A protein surface that mixes greasy side chains with charged ones sets a binder two tasks: cover the nonpolar parts closely, and avoid burying a charge without a partner. The site considered here, on a DUF1934 domain-containing protein from Lactobacillales, is such a mixture, spread over beta strands and neighbouring loops. The binder is a nanobody, and every structure and binding effect below comes from calculation rather than experiment.

The target sequence is: MKLTIETVLSQGGETMKQRMLADATRLRKDSGFVLSYVEEETNTRVKIEVNTTEATPQVTLHRQGDVRSQMDFHHTKATKGIYELGAGRQMHFEIRTKQVHLEETEEMVLLVLEYQLFQQKQLITSSLVTFQLQIKENV

The starting nanobody is: QVQLVESGGGLVQAEGSLRLSCLVSGDVVIILVQGWYRQAPGKQREFVARITAAGETHYADSVRGRFTISKDNSKKTLYLQMGSLQPEDTAVYYCRLLSLREYWGQGTQVTVSS

This is the structural model for those sequences.
Amino acid sequence: MKLTIETVLSQGGETMKQRMLADATRLRKDSGFVLSYVEEETNTRVKIEVNTTEATPQVTLHRQGDVRSQMDFHHTKATKGIYELGAGRQMHFEIRTKQVHLEETEEMVLLVLEYQLFQQKQLITSSLVTFQLQIKENV
Amino acid sequence: QVQLVESGGGLVQAEGSLRLSCLVSGDVVIILVQGWYRQAPGKQREFVARITAAGETHYADSVRGRFTISKDNSKKTLYLQMGSLQPEDTAVYYCRLLSLREYWGQGTQVTVSS
Repeated sequence: MKLTIETVLSQGGETMKQRMLADATRLRKDSGFVLSYVEEETNTRVKIEVNTTEATPQVTLHRQGDVRSQMDFHHTKATKGIYELGAGRQMHFEIRTKQVHLEETEEMVLLVLEYQLFQQKQLITSSLVTFQLQIKENV
Repeated sequence: QVQLVESGGGLVQAEGSLRLSCLVSGDVVIILVQGWYRQAPGKQREFVARITAAGETHYADSVRGRFTISKDNSKKTLYLQMGSLQPEDTAVYYCRLLSLREYWGQGTQVTVSS
């Protein structure tokens, strides 16, 4: 399945956009689903766990590449982002999620995450990330 | 804007040595990992070496013991010391910096003659 990832990242008054294409798989669960893909240039494995048991989805983003990381997203609670740097050292961020939007149809999955990363109560980045999975290809 | 500029590539004979440099220009608030990748003609880009913010180094098996990654934070420069070079090390070498996003350099050619 084709996955399109669009990121709008703001840091230090500058904004940038990125677009990435990946081949993804979706594993359905009773509690929601998991999207899995590889960022080929760096051989980074990505898993997006989407829990739909509550009215607003809860999302966990796992990355395994040069470093391991986990970012938790919850609409109403501040959560943690953790980067494992090796030798038992970690870098921590507080995540404040502004939006989690999930839309599922027969043709696509749309997941939108809008969030801010804080370190020591200081805003580091603001991000809007859109994951669009195409289930049925047209053209 | 953040830019990565590689230098130090060139032509060298087998068993020779080269030192690659990667200058980071611009302000990077958080650096998680810096590293080197390479791409030989007709092949996919492959990992060579990385150094984490904690100073932990990792190497591809094909270069372990021959290459040494290092950094000088005061000069904003990443290094790759390459020793005992072989013709199969011939590639374009790319500098990579992982912040909260990835940055890549334009690459520098390394050619090892037999």

Residues are numbered sequentially along each chain, not by an antibody scheme. Each step makes substitutions in the parent, the best nanobody so far, and is compared with it. The first parent has no reliably predicted position on the target.

What do Ile31Val and Val33Ile do in CDR1, the first binding loop? They are expected to hurt. Each removes or adds a single carbon, and neither the parent nor the variant docks convincingly, so there are no contacts to explain the difference. Both are dropped.

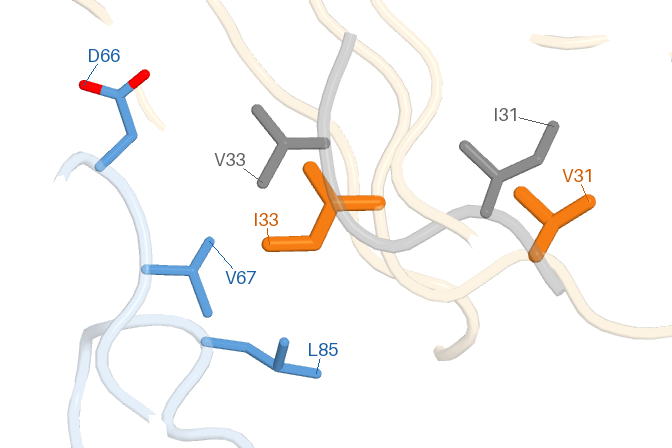
Ile31Val and Val33Ile near target Asp66, Val67 and Leu85, with old side chains gray, new ones orange and target residues blue. Throughout, dashed lines are the polar contacts of just the one model drawn; the text follows the consensus of the predictions, so the two can differ.

How does the nanobody respond to Leu32Phe in CDR1, Ala54Gly in CDR2 and Leu100Asn in CDR3? Predicted affinity is lower. The set adds an aromatic ring, loosens the backbone and makes a nonpolar position polar. With the binding mode still unresolved, the cause stays unclear, and the parent stands.

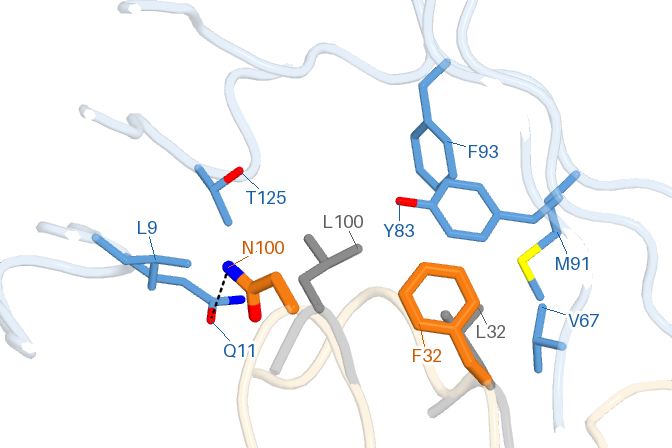
Leu32Phe and Leu100Asn with target residues including Val67, Tyr83 and Phe93.

What about Ile30Glu in CDR1 with Glu56Lys in CDR2? Predicted binding is greatly improved, and a well-defined complex appears. Glu30 lies against target Leu85 and Met91 and forms a salt bridge, a pairing of opposite charges, with target Arg89. Glutamate plausibly suits this spot because its carbon stem can cover nonpolar surface while its tip reaches the arginine. Lys56 makes no lasting contact, but it reverses a charge and may contribute indirectly. Both enter the new parent.

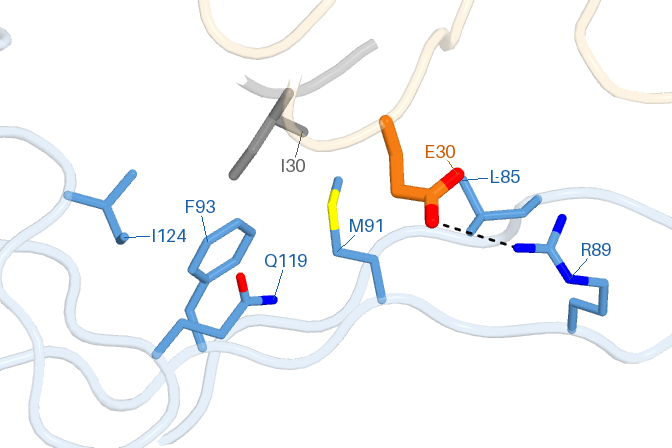
Ile30Glu with target residues including Leu85, Arg89 and Met91.

Where do Arg101Ile and Glu102Thr, both in CDR3, lead? The variant is expected to be a weaker binder. Arg101 pairs with target Glu14 and rests on Met16, whereas isoleucine keeps Met16 and adds Leu9 but cannot form the salt bridge. Position 102 only brushes the target with either side chain, and the nanobody's Arg96 picks up target Glu41. The new contacts may not repay the lost charge pair, though the threonine could share the blame. Neither substitution is kept.

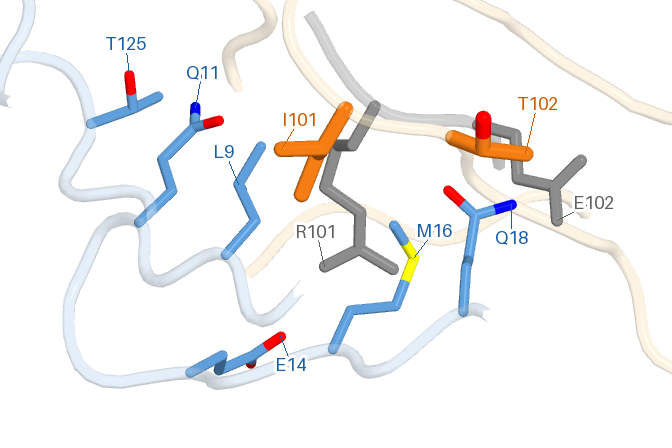
Arg101Ile and Glu102Thr with target residues including Leu9, Glu14, Met16 and Gln18.

What follows from Glu30Asp, Leu32Met and Arg50Tyr? Predicted affinity is much lower, and the docking becomes uncertain. In the parent, Glu30 reaches target Arg89 and Leu32 sits against target Tyr83. Arg50, in CDR2, hydrogen-bonds to the backbone of target Glu41, touches Thr42 and pairs with Asp66. Tyrosine lacks the charge for that pairing, and aspartate has less reach than glutamate, so two salt bridges may be at stake. The parent is retained.

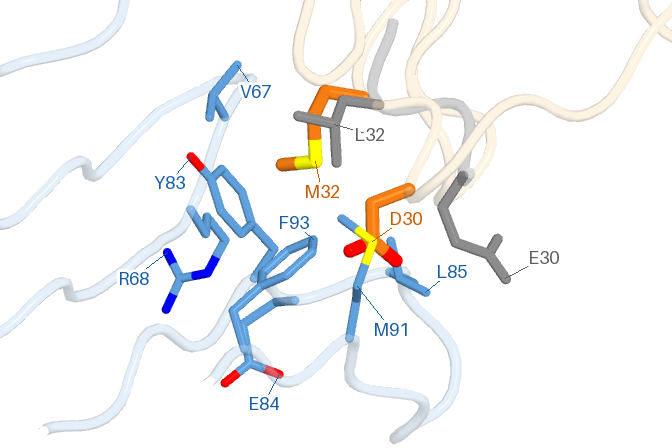
Glu30Asp and Leu32Met, overlaid on the parent's pose, with target residues including Tyr83, Leu85 and Met91.

How does the interface take two tryptophans, Glu30Trp and Leu98Trp? Predicted binding is reduced. Trp30 still covers target Leu85 and Met91 but gives up the bridge to Arg89. In CDR3, Trp98 presses on target Val67, which leucine only grazes. The nanobody's Arg96 gains contact with target Glu41, while its Arg50 loses the hydrogen bond to that residue's backbone. The added bulk appears not to make up for two polar interactions, and the pair is discarded.

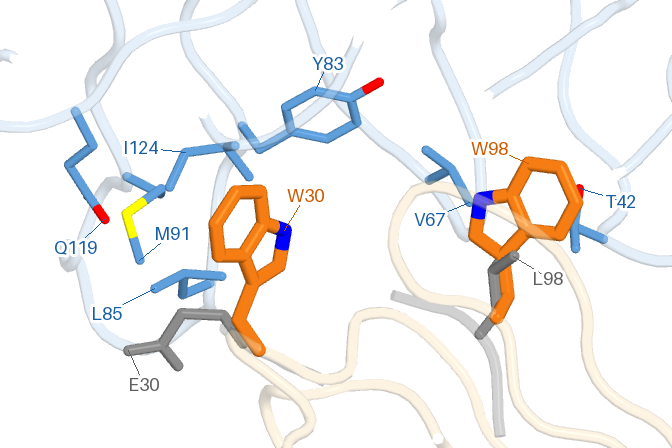
Glu30Trp and Leu98Trp with target residues including Val67, Leu85 and Met91.

What happens with Val29Ala in CDR1 and Arg101Phe? The pair is expected to hurt badly, and no dependable complex remains. The parent's Val29 lightly touches target Met91, Phe93, Gln119 and Ile124, and alanine offers less to touch them with. Phenylalanine removes the bridge to target Glu14, but so does isoleucine, which leaves a defined complex. The rigid ring or the shrunken position 29 may therefore add a cost. The parent stays.

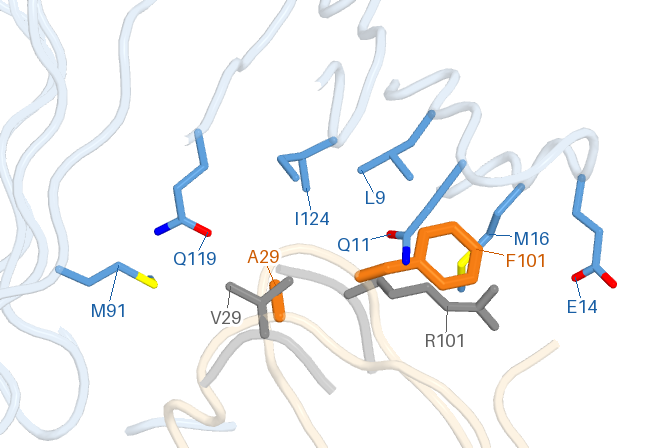
Val29Ala and Arg101Phe with target residues including Glu14, Met16, Met91 and Ile124.

What is the effect of Glu30Ile, Val33Ile and Arg101Met together? This variant is expected to be a stronger binder. Ile30, the starting residue restored, gives up target Arg89 but adds Tyr83 to Leu85 and Met91. Ile33 settles onto target Thr42, Asp66 and Val67, which valine barely reaches. Met101 trades the Glu14 bridge for contact with target Leu9 and Lys17, while keeping Met16. Elsewhere the nanobody's Val29 closes on target Ile124, and its Leu100 leaves target Phe93.

Neither salt bridge is indispensable, then, and closer nonpolar fit seems able to outweigh both. Since Ile30 now belongs to a well-defined complex, Glu30 cannot be assumed to explain the earlier leap alone. All three substitutions pass into the parent.

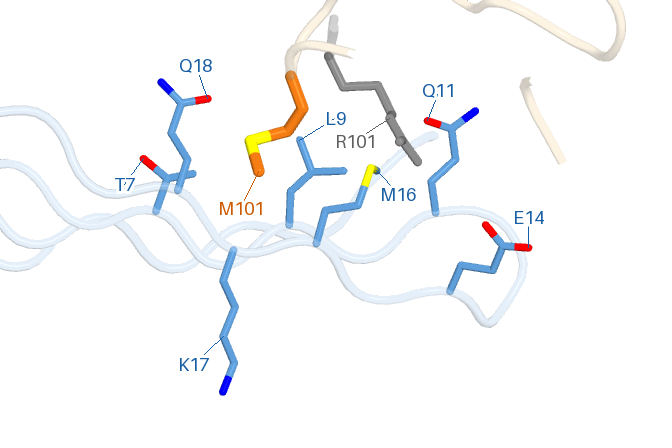
Arg101Met with target residues including Leu9, Glu14, Met16 and Lys17.

How do Ile30Phe and Met101Leu compare with that? Predicted affinity is lower. Phe30 keeps target Tyr83, Leu85 and Met91 and adds Phe93, while Leu101 keeps target Leu9 and Met16 and swaps Lys17 for Gln11. These contacts do not explain the decline. One possibility is that slender, flexible methionine follows the strand surface better than a branched side chain. The parent is unchanged.

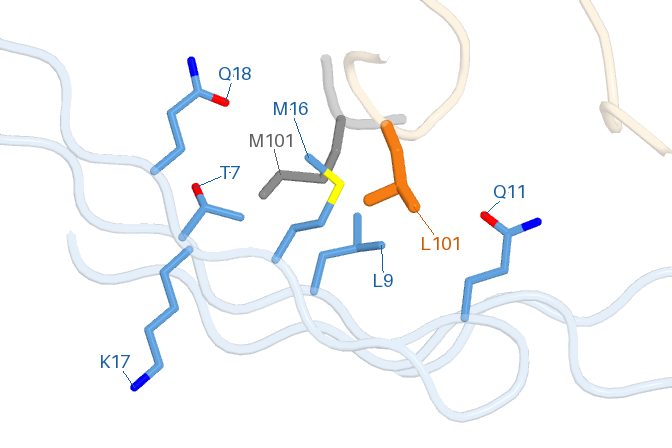
Met101Leu with target residues including Leu9, Gln11, Met16 and Lys17.

What comes of two conservative substitutions, Ile33Leu and Glu102Asp? They are expected to help. Leu33 actually touches less, keeping target Thr42 but leaving Asp66 and Val67. Asp102 skims target Met16 and Gln18, much as glutamate skims Gln18. The gains lie elsewhere: the nanobody's Leu100 recovers target Phe93, and its Met101 spreads onto target Glu14 and Thr15. This suggests that CDR3 seats better, though either substitution could be responsible. Both are carried forward.

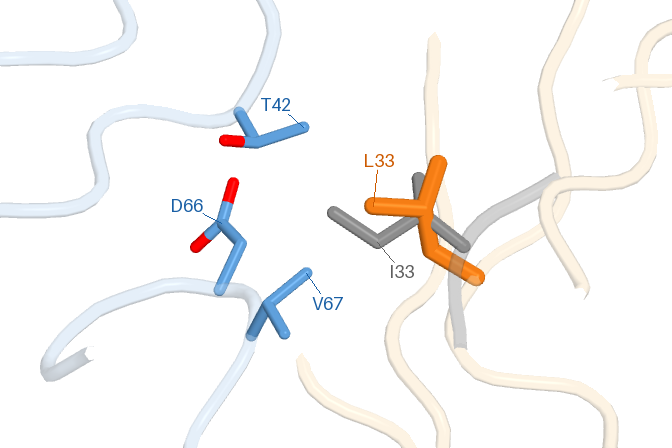
Ile33Leu beside target Thr42, Asp66 and Val67.

What do the smaller residues of Ile30Ser and Tyr103Gly bring? Predicted binding is sharply reduced, and the nanobody has no clear placement. Serine is short and polar, probably a poor replacement for isoleucine over target Tyr83, Leu85 and Met91. Tyr103 only grazes target Gln11, but glycine there might unsettle the base of CDR3. Both are set aside.

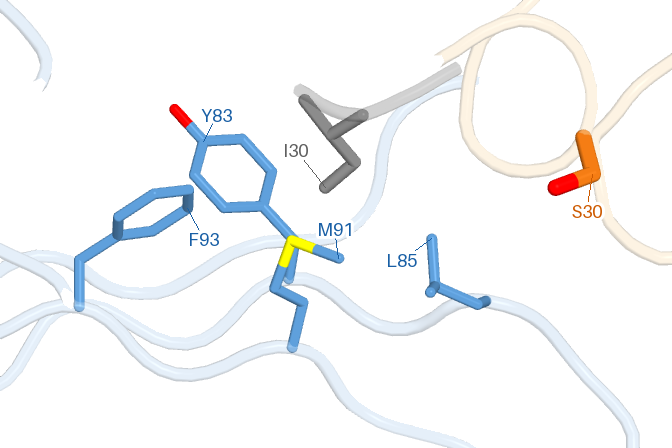
Ile30Ser, overlaid on the parent's pose, with target Tyr83, Leu85, Met91 and Phe93.

How does the combination of Val29Ile, Thr52Ser and Tyr103Met fare? It is expected to be a far weaker binder, with no trustworthy docking. The parent's Val29 fits against target Phe93 and Ile124, where an extra carbon might crowd. Thr52, in CDR2, rests on target Asp66, and serine lacks its methyl group. Both variants that replace Tyr103 lose their defined complex, hinting at a supporting role, although neither tests it alone. The parent holds.

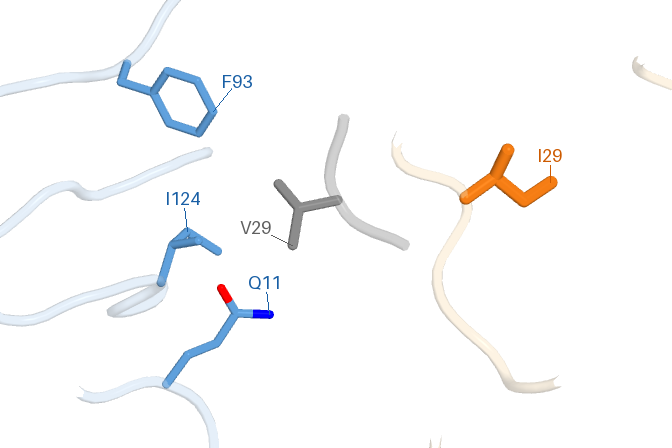
Val29Ile, overlaid on the parent's pose, with target Gln11, Phe93 and Ile124.

What if two hydroxyl groups arrive through Val29Ser and Leu33Tyr? Predicted affinity is lower. Ser29 only brushes target Gln11, Met91 and Ile124, in place of valine's firm contact with Phe93 and Ile124. Tyr33 touches target Thr42 just as leucine does. The nanobody's Ile30 gains target Phe93, and its framework Tyr37 meets and hydrogen-bonds to target Glu41, but Arg50 loses its bridge to target Asp66. The losses apparently outweigh the gains, and neither substitution stays.

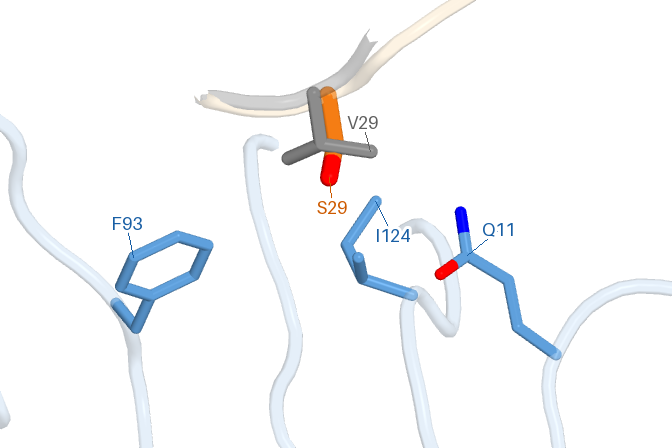
Val29Ser beside target Gln11, Phe93 and Ile124.

What is the result of Leu32Ser, Arg96Tyr and Leu98Thr? These are expected to hurt severely, and the binding mode becomes unresolved. In the parent, Leu32 covers target Val67 and Tyr83, Arg96 forms a salt bridge with target Glu41, and Leu98 lightly touches target Thr42 and Val67. Removing a nonpolar contact and a charge pair at once is a likely cause, though their shares cannot be separated. The parent is kept.

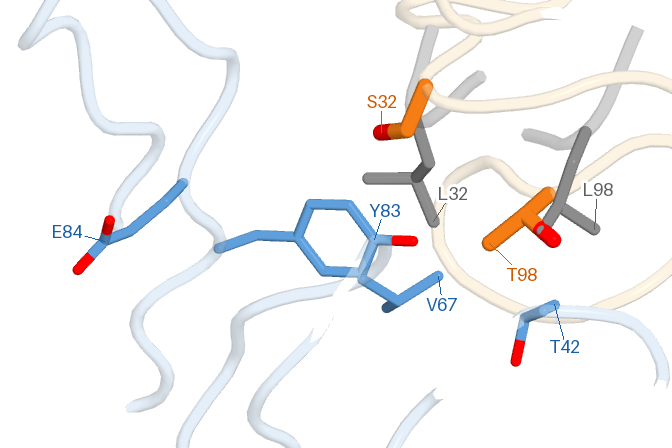
Leu32Ser and Leu98Thr with target Thr42, Val67, Tyr83 and Glu84.

And Thr52Lys with Leu100Gly? Predicted binding is greatly reduced. Leu100 nestles among target Tyr83, Phe93, Leu117 and Thr125, whereas glycine, with no side chain, scarcely meets Leu9 and Tyr83. Lys52 hydrogen-bonds to the backbone of target Asp66, the residue that threonine leans on. The nanobody shifts: its Gln1 and Val29 make backbone hydrogen bonds to target Glu14 and Gln11 respectively, but Val29 leaves target Phe93 and Ile30 leaves target Tyr83 and Leu85. New hydrogen bonds seem a poor exchange for that nonpolar cluster, and the pair is rejected.

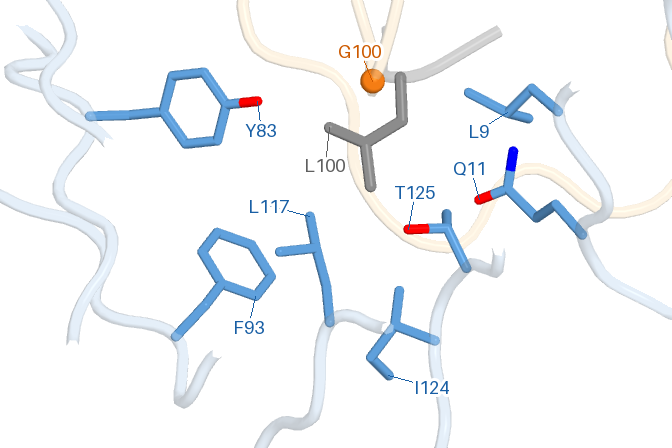
Leu100Gly with target residues including Tyr83, Phe93, Leu117 and Thr125.

The best design overall is the parent formed by Ile33Leu and Glu102Asp: QVQLVESGGGLVQAEGSLRLSCLVSGDVVIILLQGWYRQAPGKQREFVARITAAGKTHYADSVRGRFTISKDNSKKTLYLQMGSLQPEDTAVYYCRLLSLMDYWGQGTQVTVSS

It differs from the start by Val33Leu, Glu56Lys, Arg101Met and Glu102Asp. Its interface is confidently modelled, and its predicted affinity is much higher.

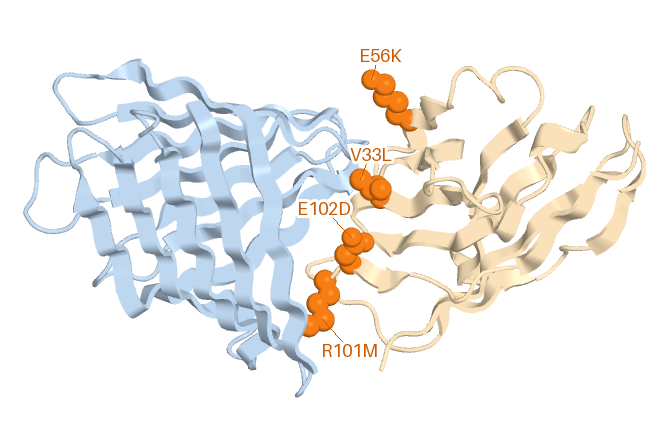
The final complex, with the target pale blue, the nanobody pale orange and side chains that differ from the start shown as orange spheres.

For this target, the predictions favor medium-sized nonpolar side chains over the strands. In the nanobody, these are Val29 against target Phe93 and Ile124, Ile30 against target Tyr83, Leu85 and Met91, Leu32 against target Val67 and Tyr83, and Leu100 among target Tyr83, Phe93, Leu117 and Thr125. Flexible Met101 lies along target Leu9, Gln11 and Glu14 through Met16, while Ala53 adds a contact with target Leu85.

At the target's acidic loops, the predictions favor positive and polar partners: Arg96 for target Glu41, Arg50 for target Asp66 and the Glu41 backbone, and Thr52 and His58 beside Asp66. Leu33 covers target Thr42 nearby. Most substitutions come in groups, so individual roles remain inferences, but the predictions argue against shrinking the nonpolar anchors, adding large rings at positions 30, 33, 98 or 101, and replacing Arg50, Arg96 or Tyr103.